Client: The target is the anti-anti-sigma regulatory factor from Aquimonas: MSTIQIPEDLGIEAAEPLLEQLRGLAKGKKPLKLDGSKVSRLHAASLQVLAALVLQRRGAGLETQIENPSDEFKAAARISGLGGLFGWSSP

The starting nanobody, numbered sequentially, is: QVQLQESGGGLVQAGGSLRLSCTVSGRTGRNYLLGWFRQAAGKGREFVAAMFPEIGMTYHTDSVKGRFTISKDSAKNTMYLQMNSLKPEDTAVYYCAHTDSAESYDDPSNYDNWGQGTQVTVSS

Co-folded model of the target and the binder:
Amino acid sequence: MSTIQIPEDLGIEAAEPLLEQLRGLAKGKKPLKLDGSKVSRLHAASLQVLAALVLQRRGAGLETQIENPSDEFKAAARISGLGGLFGWSSP
Amino acid sequence: QVQLQESGGGLVQAGGSLRLSCTVSGRTGRNYLLGWFRQAAGKGREFVAAMFPEIGMTYHTDSVKGRFTISKDSAKNTMYLQMNSLKPEDTAVYYCAHTDSAESYDDPSNYDNWGQGTQVTVSS
Repeated sequence: MSTIQIPEDLGIEAAEPLLEQLRGLAKGKKPLKLDGSKVSRLHAASLQVLAALVLQRRGAGLETQIENPSDEFKAAARISGLGGLFGWSSP
Repeated sequence: QVQLQESGGGLVQAGGSLRLSCTVSGRTGRNYLLGWFRQAAGKGREFVAAMFPEIGMTYHTDSVKGRFTISKDSAKNTMYLQMNSLKPEDTAVYYCAHTDSAESYDDPSNYDNWGQGTQVTVSS
């Protein structure tokens, strides 16, 4: 089982391509693990795409986890109230 | 129709490095996946690495993690597999593969288009 490496730059321009690429992964039945350790630029739109992936898969009973979040990733999730969804820390 | 062509294989000593290239031509969907697989003599095709080229999300099997890196040239339709710290057990024919819709990136049966393969031989 391999962990998916989230790329470093997820600015506003990345949100639409990210959504399109993750749509296929959202359909997969295997547990999905993503590594957030390299994320250095994360726009709220791209964060919402990642949150939607997690919500959709968990609603279908499919294991989904974003692991090893960078400080930038944690900060963006905290500001947006999404830390609880990702399972990292309390709001 | 998507067509794939590998290059860059060859003979190298253990501990050495090679970079494989995969040129992708033809029409792809926006949510497509490119992968590297390898086949040692007498074995099936084994997952090595994959990526979603548009955004750059990547996957590597555990046995090559930290040694092999999948990437794409931003100006070309070319995917690469940089192979460092090569071991004799990495000897195989390496194939690149493509699918427009993959639920399982590490299963060769889910890929629709394949290259012809390039031989990598690592001597001890």

All structures and binding changes here are computed predictions, unconfirmed by measurement.

For the first step, is the Y59D variant a stronger binder than the starting design?

Consultant: Yes, it is predicted to be stronger. The starting design has no reliable placement, whereas D59, in CDR2, hydrogen-bonds to target S2 and rests against S2 and I4. A short polar side chain seems to suit the target's N-terminal loop. This becomes the current lead.

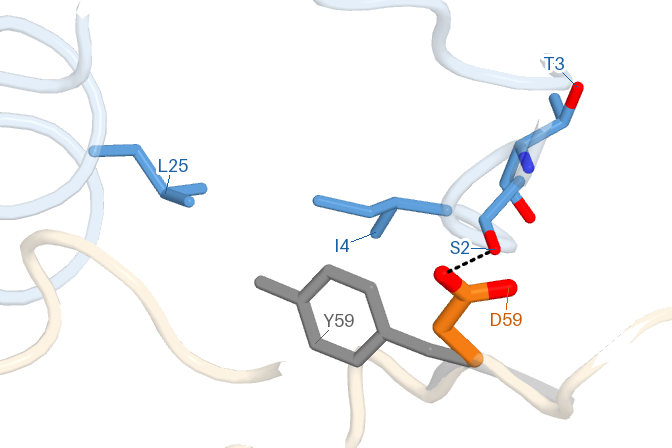
Y59D near target S2, T3 and I4, with the old side chain gray, the new one orange and target residues blue. The close-ups each come from a single predicted structure, whose polar contacts are dashed; the text counts only contacts that most of the models share.

Client: Would you expect I55L to destabilise the complex?

Consultant: Yes, it is likely much destabilised. In CDR2, I55 nestles against target P7, A14, P17 and L18, but with leucine the binder finds no convincing position. Both are hydrophobic, so shape probably matters. I55 stays.

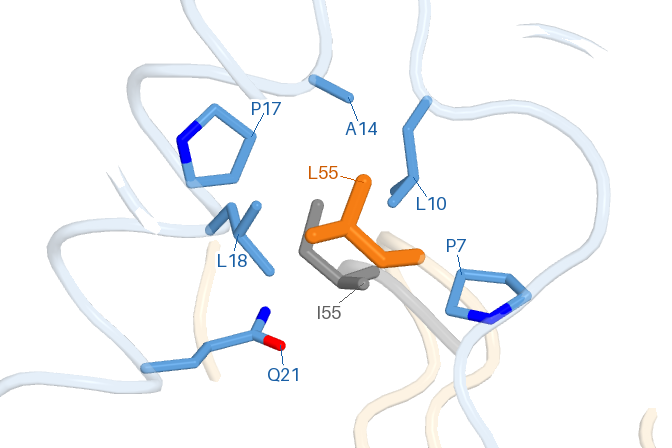
I55L near target P7, A14, P17 and L18.

Client: True or false: M57W would boost affinity.

Consultant: False; predicted affinity falls sharply. M57, also in CDR2, lies against target I4, L18 and L22. With tryptophan the docking is uncertain, perhaps because a rigid ring cannot fit where flexible methionine does. M57 stays.

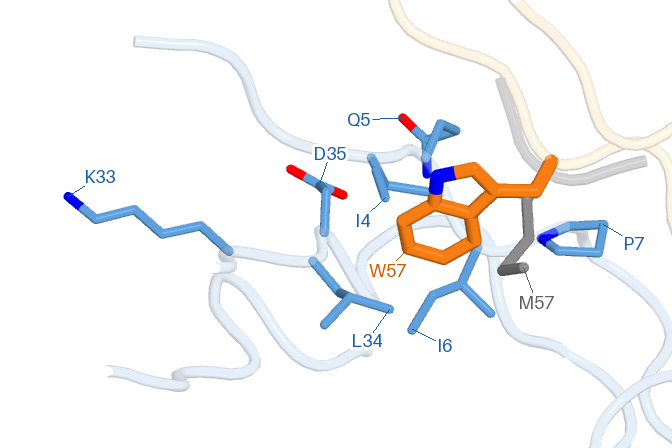
M57W laid onto the earlier pose, near target I4, I6 and P7.

Client: What is your best estimate of whether F52N strengthens, weakens or preserves binding?

Consultant: It strengthens it greatly, by this estimate. In CDR2, F52 leans on target Q21 and L25, while N52 hydrogen-bonds to Q21. The binder's I55 trades P7 for Q21, M57 also reaches Q21, and Y105 gains a hydrogen bond to it. The smaller amide may let the loops gather around this glutamine. F52N joins the current lead.

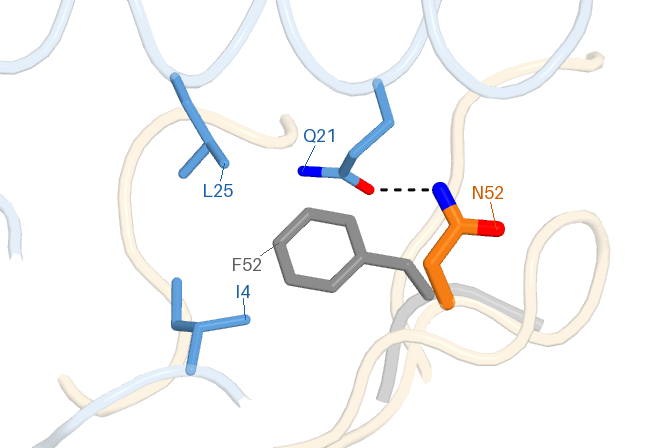
F52N near target Q21 and L25.

Client: Would A102L/E103S hurt the binder's grip?

Consultant: No, it is predicted to improve it. In CDR3, A102 only skims the target, whereas L102 presses on target E20 and Q21 and makes a backbone hydrogen bond to Q21. S103 gives up E103's contact with target K27, and the binder's N31 shifts to hydrogen-bond with P17's backbone and E20's side chain. This step alone cannot separate the two changes, and both are kept.

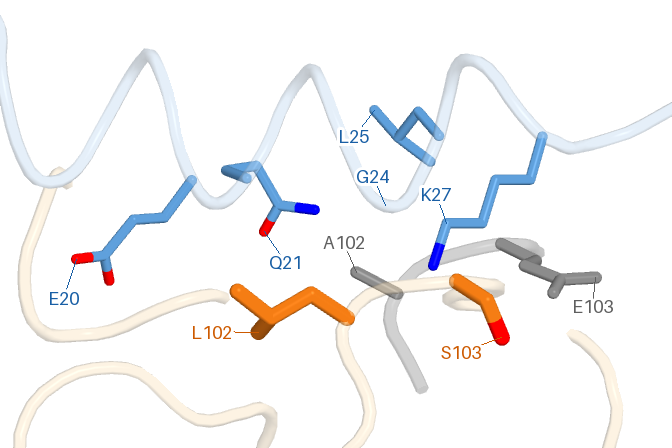
A102L/E103S near target E20, Q21 and K27.

Client: Is D59P a stronger binder than the current lead?

Consultant: No, it is predicted to be far weaker. Proline still touches target I4 but loses the hydrogen bond to S2, and the binder's Y105 lets go of Q21. New bonds from binder H60 to target T3 apparently cannot compensate. D59 stays.

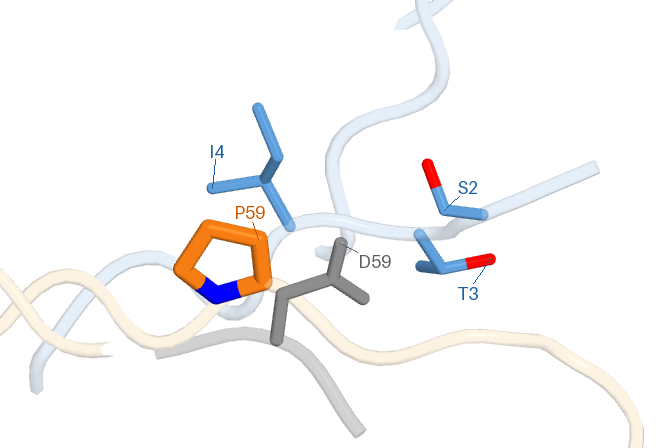
D59P near target S2, T3 and I4.

Client: Would you expect D106Q to destabilise the complex?

Consultant: Yes, it is likely destabilised. Both side chains hydrogen-bond from CDR3 to target S2, so that contact explains nothing. Binder Y105 again loses Q21, which may outweigh small gains elsewhere. D106 stays.

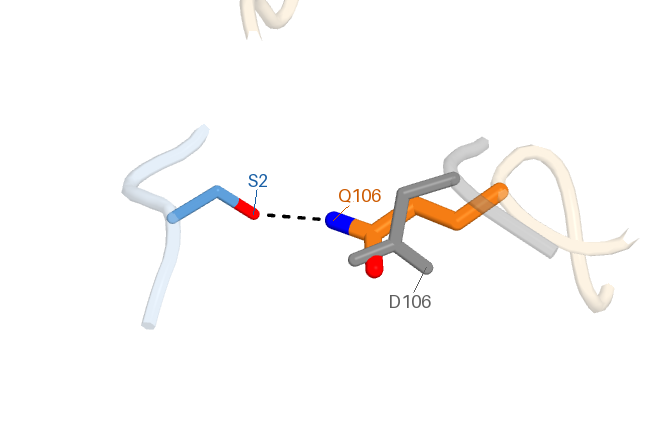
D106Q near target S2.

Client: True or false: E54R/I55Y would boost affinity.

Consultant: False; computed affinity drops steeply. Binder E54 touches target P17, and I55 fits against P17, L18 and Q21. The variant has no dependable binding position. Crowding against the helix is plausible, but neither change can be singled out, and both are dropped.

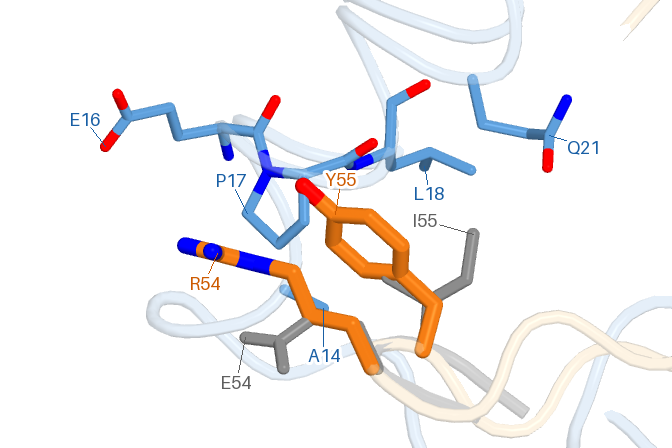
E54R/I55Y laid onto the earlier pose, near target P17, L18 and Q21.

Client: Does L102T strengthen, weaken or preserve binding?

Consultant: It preserves it, by this estimate. Threonine keeps the packing and backbone bond with target Q21 and adds another hydrogen bond there, perhaps offsetting lost contact with E20. The current lead keeps L102.

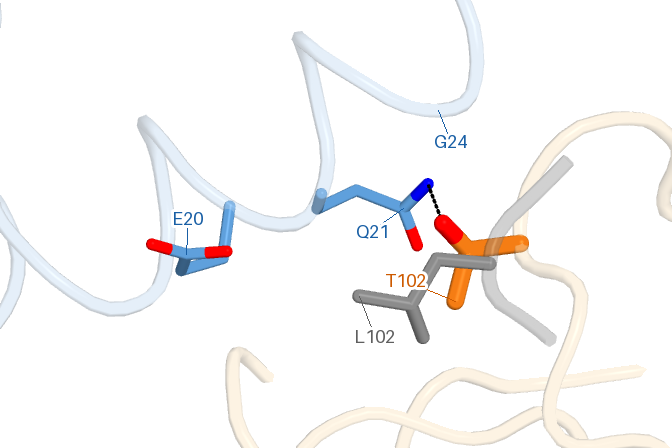
L102T near target E20 and Q21.

Client: Would G56S hurt the grip?

Consultant: No, predicted binding holds steady. Either residue at this CDR2 position only grazes target Q5 and P7, so a small side chain seems to gain or cost little. G56 stays.

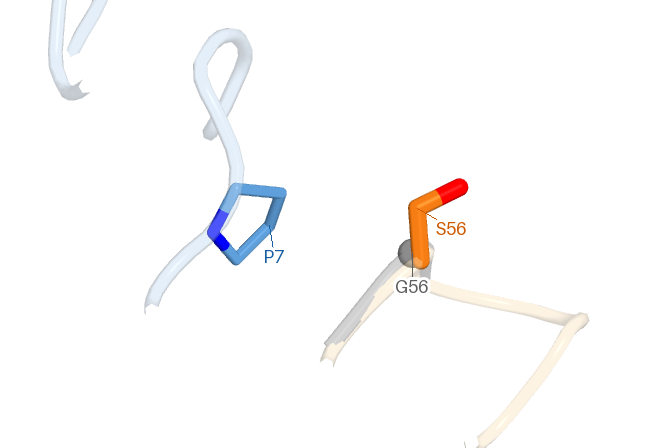
G56S near target P7.

Client: Is D59Y/L102A a stronger binder than the current lead?

Consultant: No, it is modelled as much weaker. Y59 keeps target I4 but exchanges the S2 hydrogen bond for one to Q21, while A102 holds Q21 and loses E20. Binder Y105 also parts from Q21. Either reversion could contribute, and neither is kept.

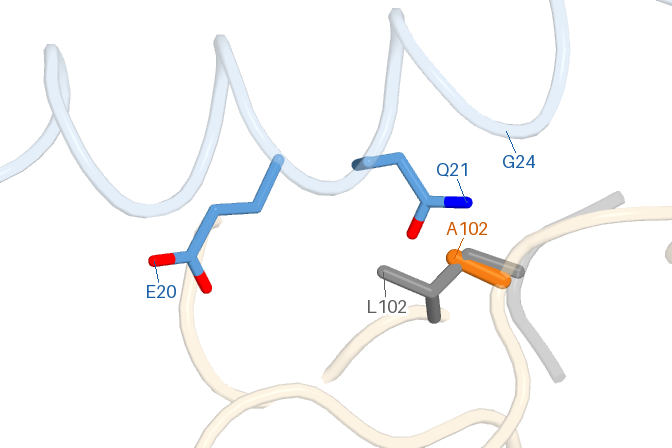
L102A near target E20, Q21 and G24.

Client: Would you expect N52E to destabilise the complex?

Consultant: Yes, it is likely severely destabilised. N52 hydrogen-bonds to target Q21, but the glutamate variant has no trustworthy placement. A longer, charged side chain may sit poorly among the groups around Q21. N52 stays.

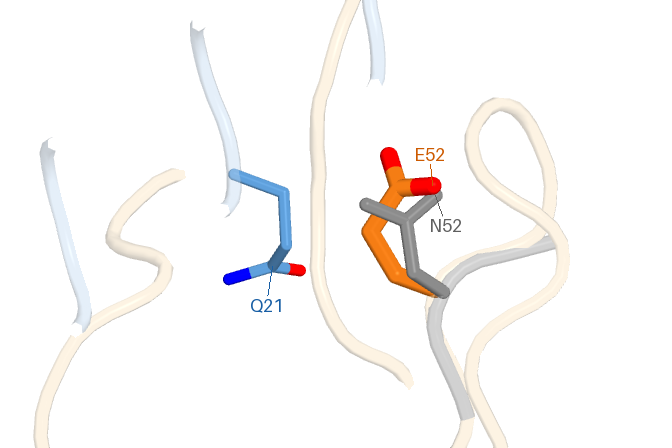
N52E laid onto the earlier pose, near target Q21.

Client: True or false: R30S would boost affinity.

Consultant: False; predicted affinity stays level. R30, in CDR1, forms a salt bridge with target E20, while serine makes no lasting contact. The bridge seems dispensable, perhaps because water competes for those charges. R30 stays.

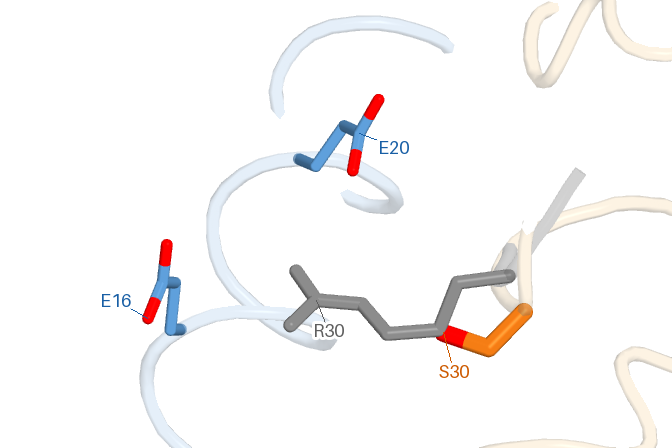
R30S near target E16 and E20.

Client: What is your best estimate for M57R?

Consultant: It weakens binding greatly, by this estimate. In the current lead, M57 rests on target I4 and P7, and with arginine no clear docking emerges. Burying a charge against that nonpolar surface is probably costly. M57 stays.

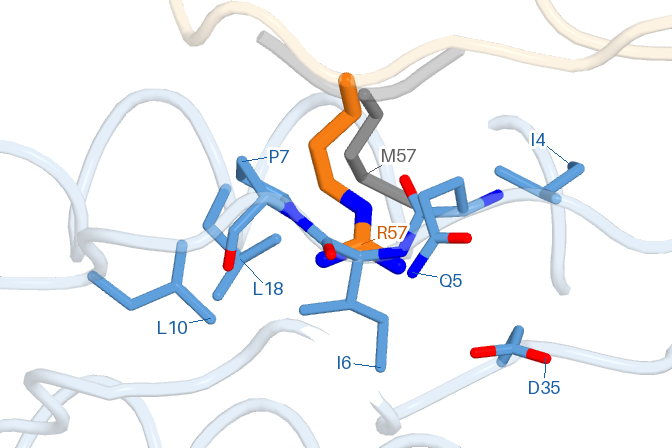
M57R laid onto the earlier pose, near target I4, P7 and L18.

Client: Would D106I hurt the grip?

Consultant: No, binding is expected to hold steady. Isoleucine loses the hydrogen bond to target S2 and merely brushes it, while binder D62 gains contact with target M1. So the bond from 106 looks optional, and unlike with glutamine, Y105 keeps its hold on Q21. D106 stays.

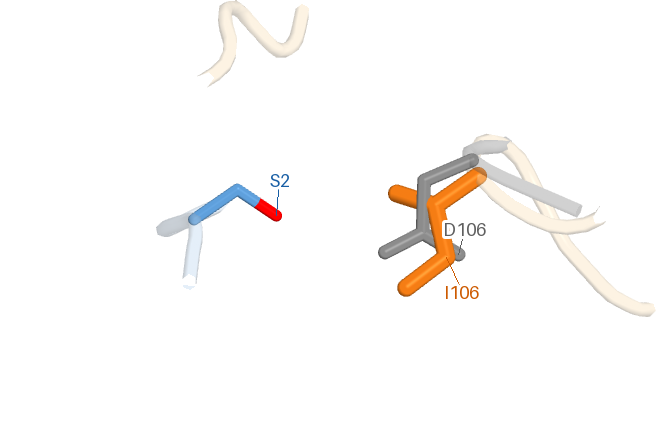
D106I near target S2.

Client: Is S103E a stronger binder than the current lead?

Consultant: No, it is predicted to be equivalent. Serine hardly reaches target G24 and L25, and glutamate adds a salt bridge to K27 without evident benefit. This suggests that A102L supplies the gain in the earlier pair. S103 stays.

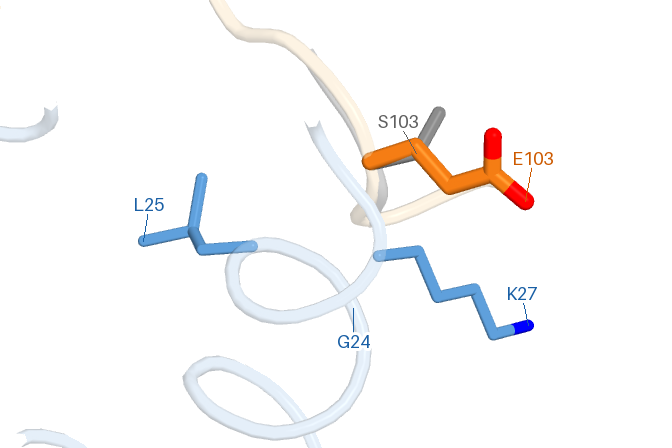
S103E near target G24, L25 and K27.

Client: Would you expect D59N to destabilise the complex?

Consultant: No, stability likely stays the same. Asparagine retains both the hydrogen bond to target S2 and the contact with I4, so size and hydrogen bonding seem to matter more than charge. D59 stays.

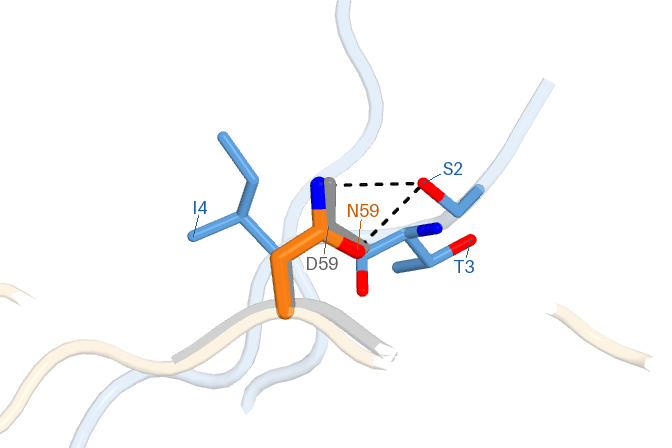
D59N near target S2 and I4.

Client: True or false: R30N would boost affinity.

Consultant: False; computed affinity is about unchanged. Like serine, asparagine gives up the salt bridge to target E20 and finds no steady partner, again at no apparent cost. R30 stays.

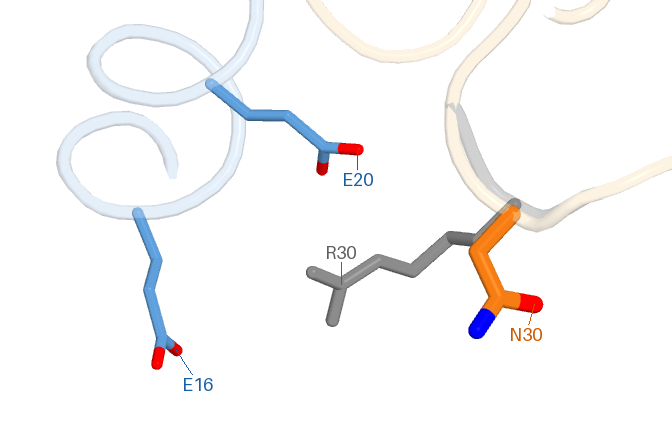
R30N near target E16 and E20.

Client: Which design comes out best overall?

Consultant: The one carrying F52N/Y59D/A102L/E103S, which has a confidently modelled interface and is predicted to bind far better than the start: QVQLQESGGGLVQAGGSLRLSCTVSGRTGRNYLLGWFRQAAGKGREFVAAMNPEIGMTDHTDSVKGRFTISKDSAKNTMYLQMNSLKPEDTAVYYCAHTDSLSSYDDPSNYDNWGQGTQVTVSS

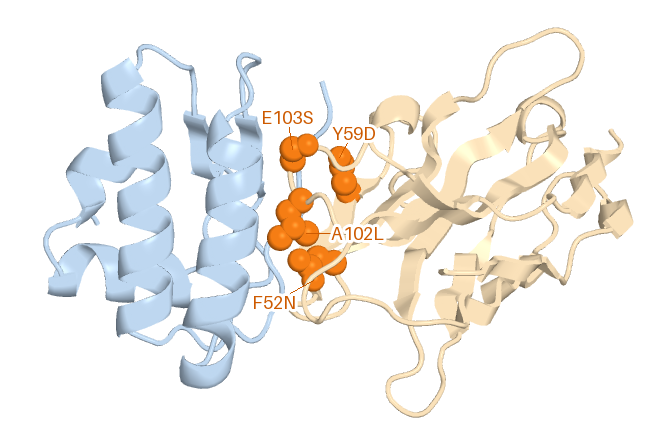
The final complex, with the target pale blue, the binder pale orange and side chains that differ from the start as orange spheres.

Client: What does this target want from a binder?

Consultant: The predictions favor gripping both its N-terminal loop and the helix around Q21. At that glutamine, they favor a small neutral amide at binder position 52, leucine or threonine at 102, and an undisturbed Y105. That tyrosine is never changed itself, but several weaker variants lose its contact with Q21.

Along the loop, they favor aspartate or asparagine at binder position 59 to hydrogen-bond with target S2, while binder T58 pairs backbones with target Q5. The nonpolar surfaces appear to need a close fit: isoleucine at 55 against target P17 and L18, and methionine at 57 against target I4 and P7.

Salt bridges from binder positions 30 and 103 add little. The predictions argue against glutamate or phenylalanine at 52, leucine at 55, tryptophan or arginine at 57, proline or tyrosine at 59, glutamine at 106, and the pair E54R/I55Y.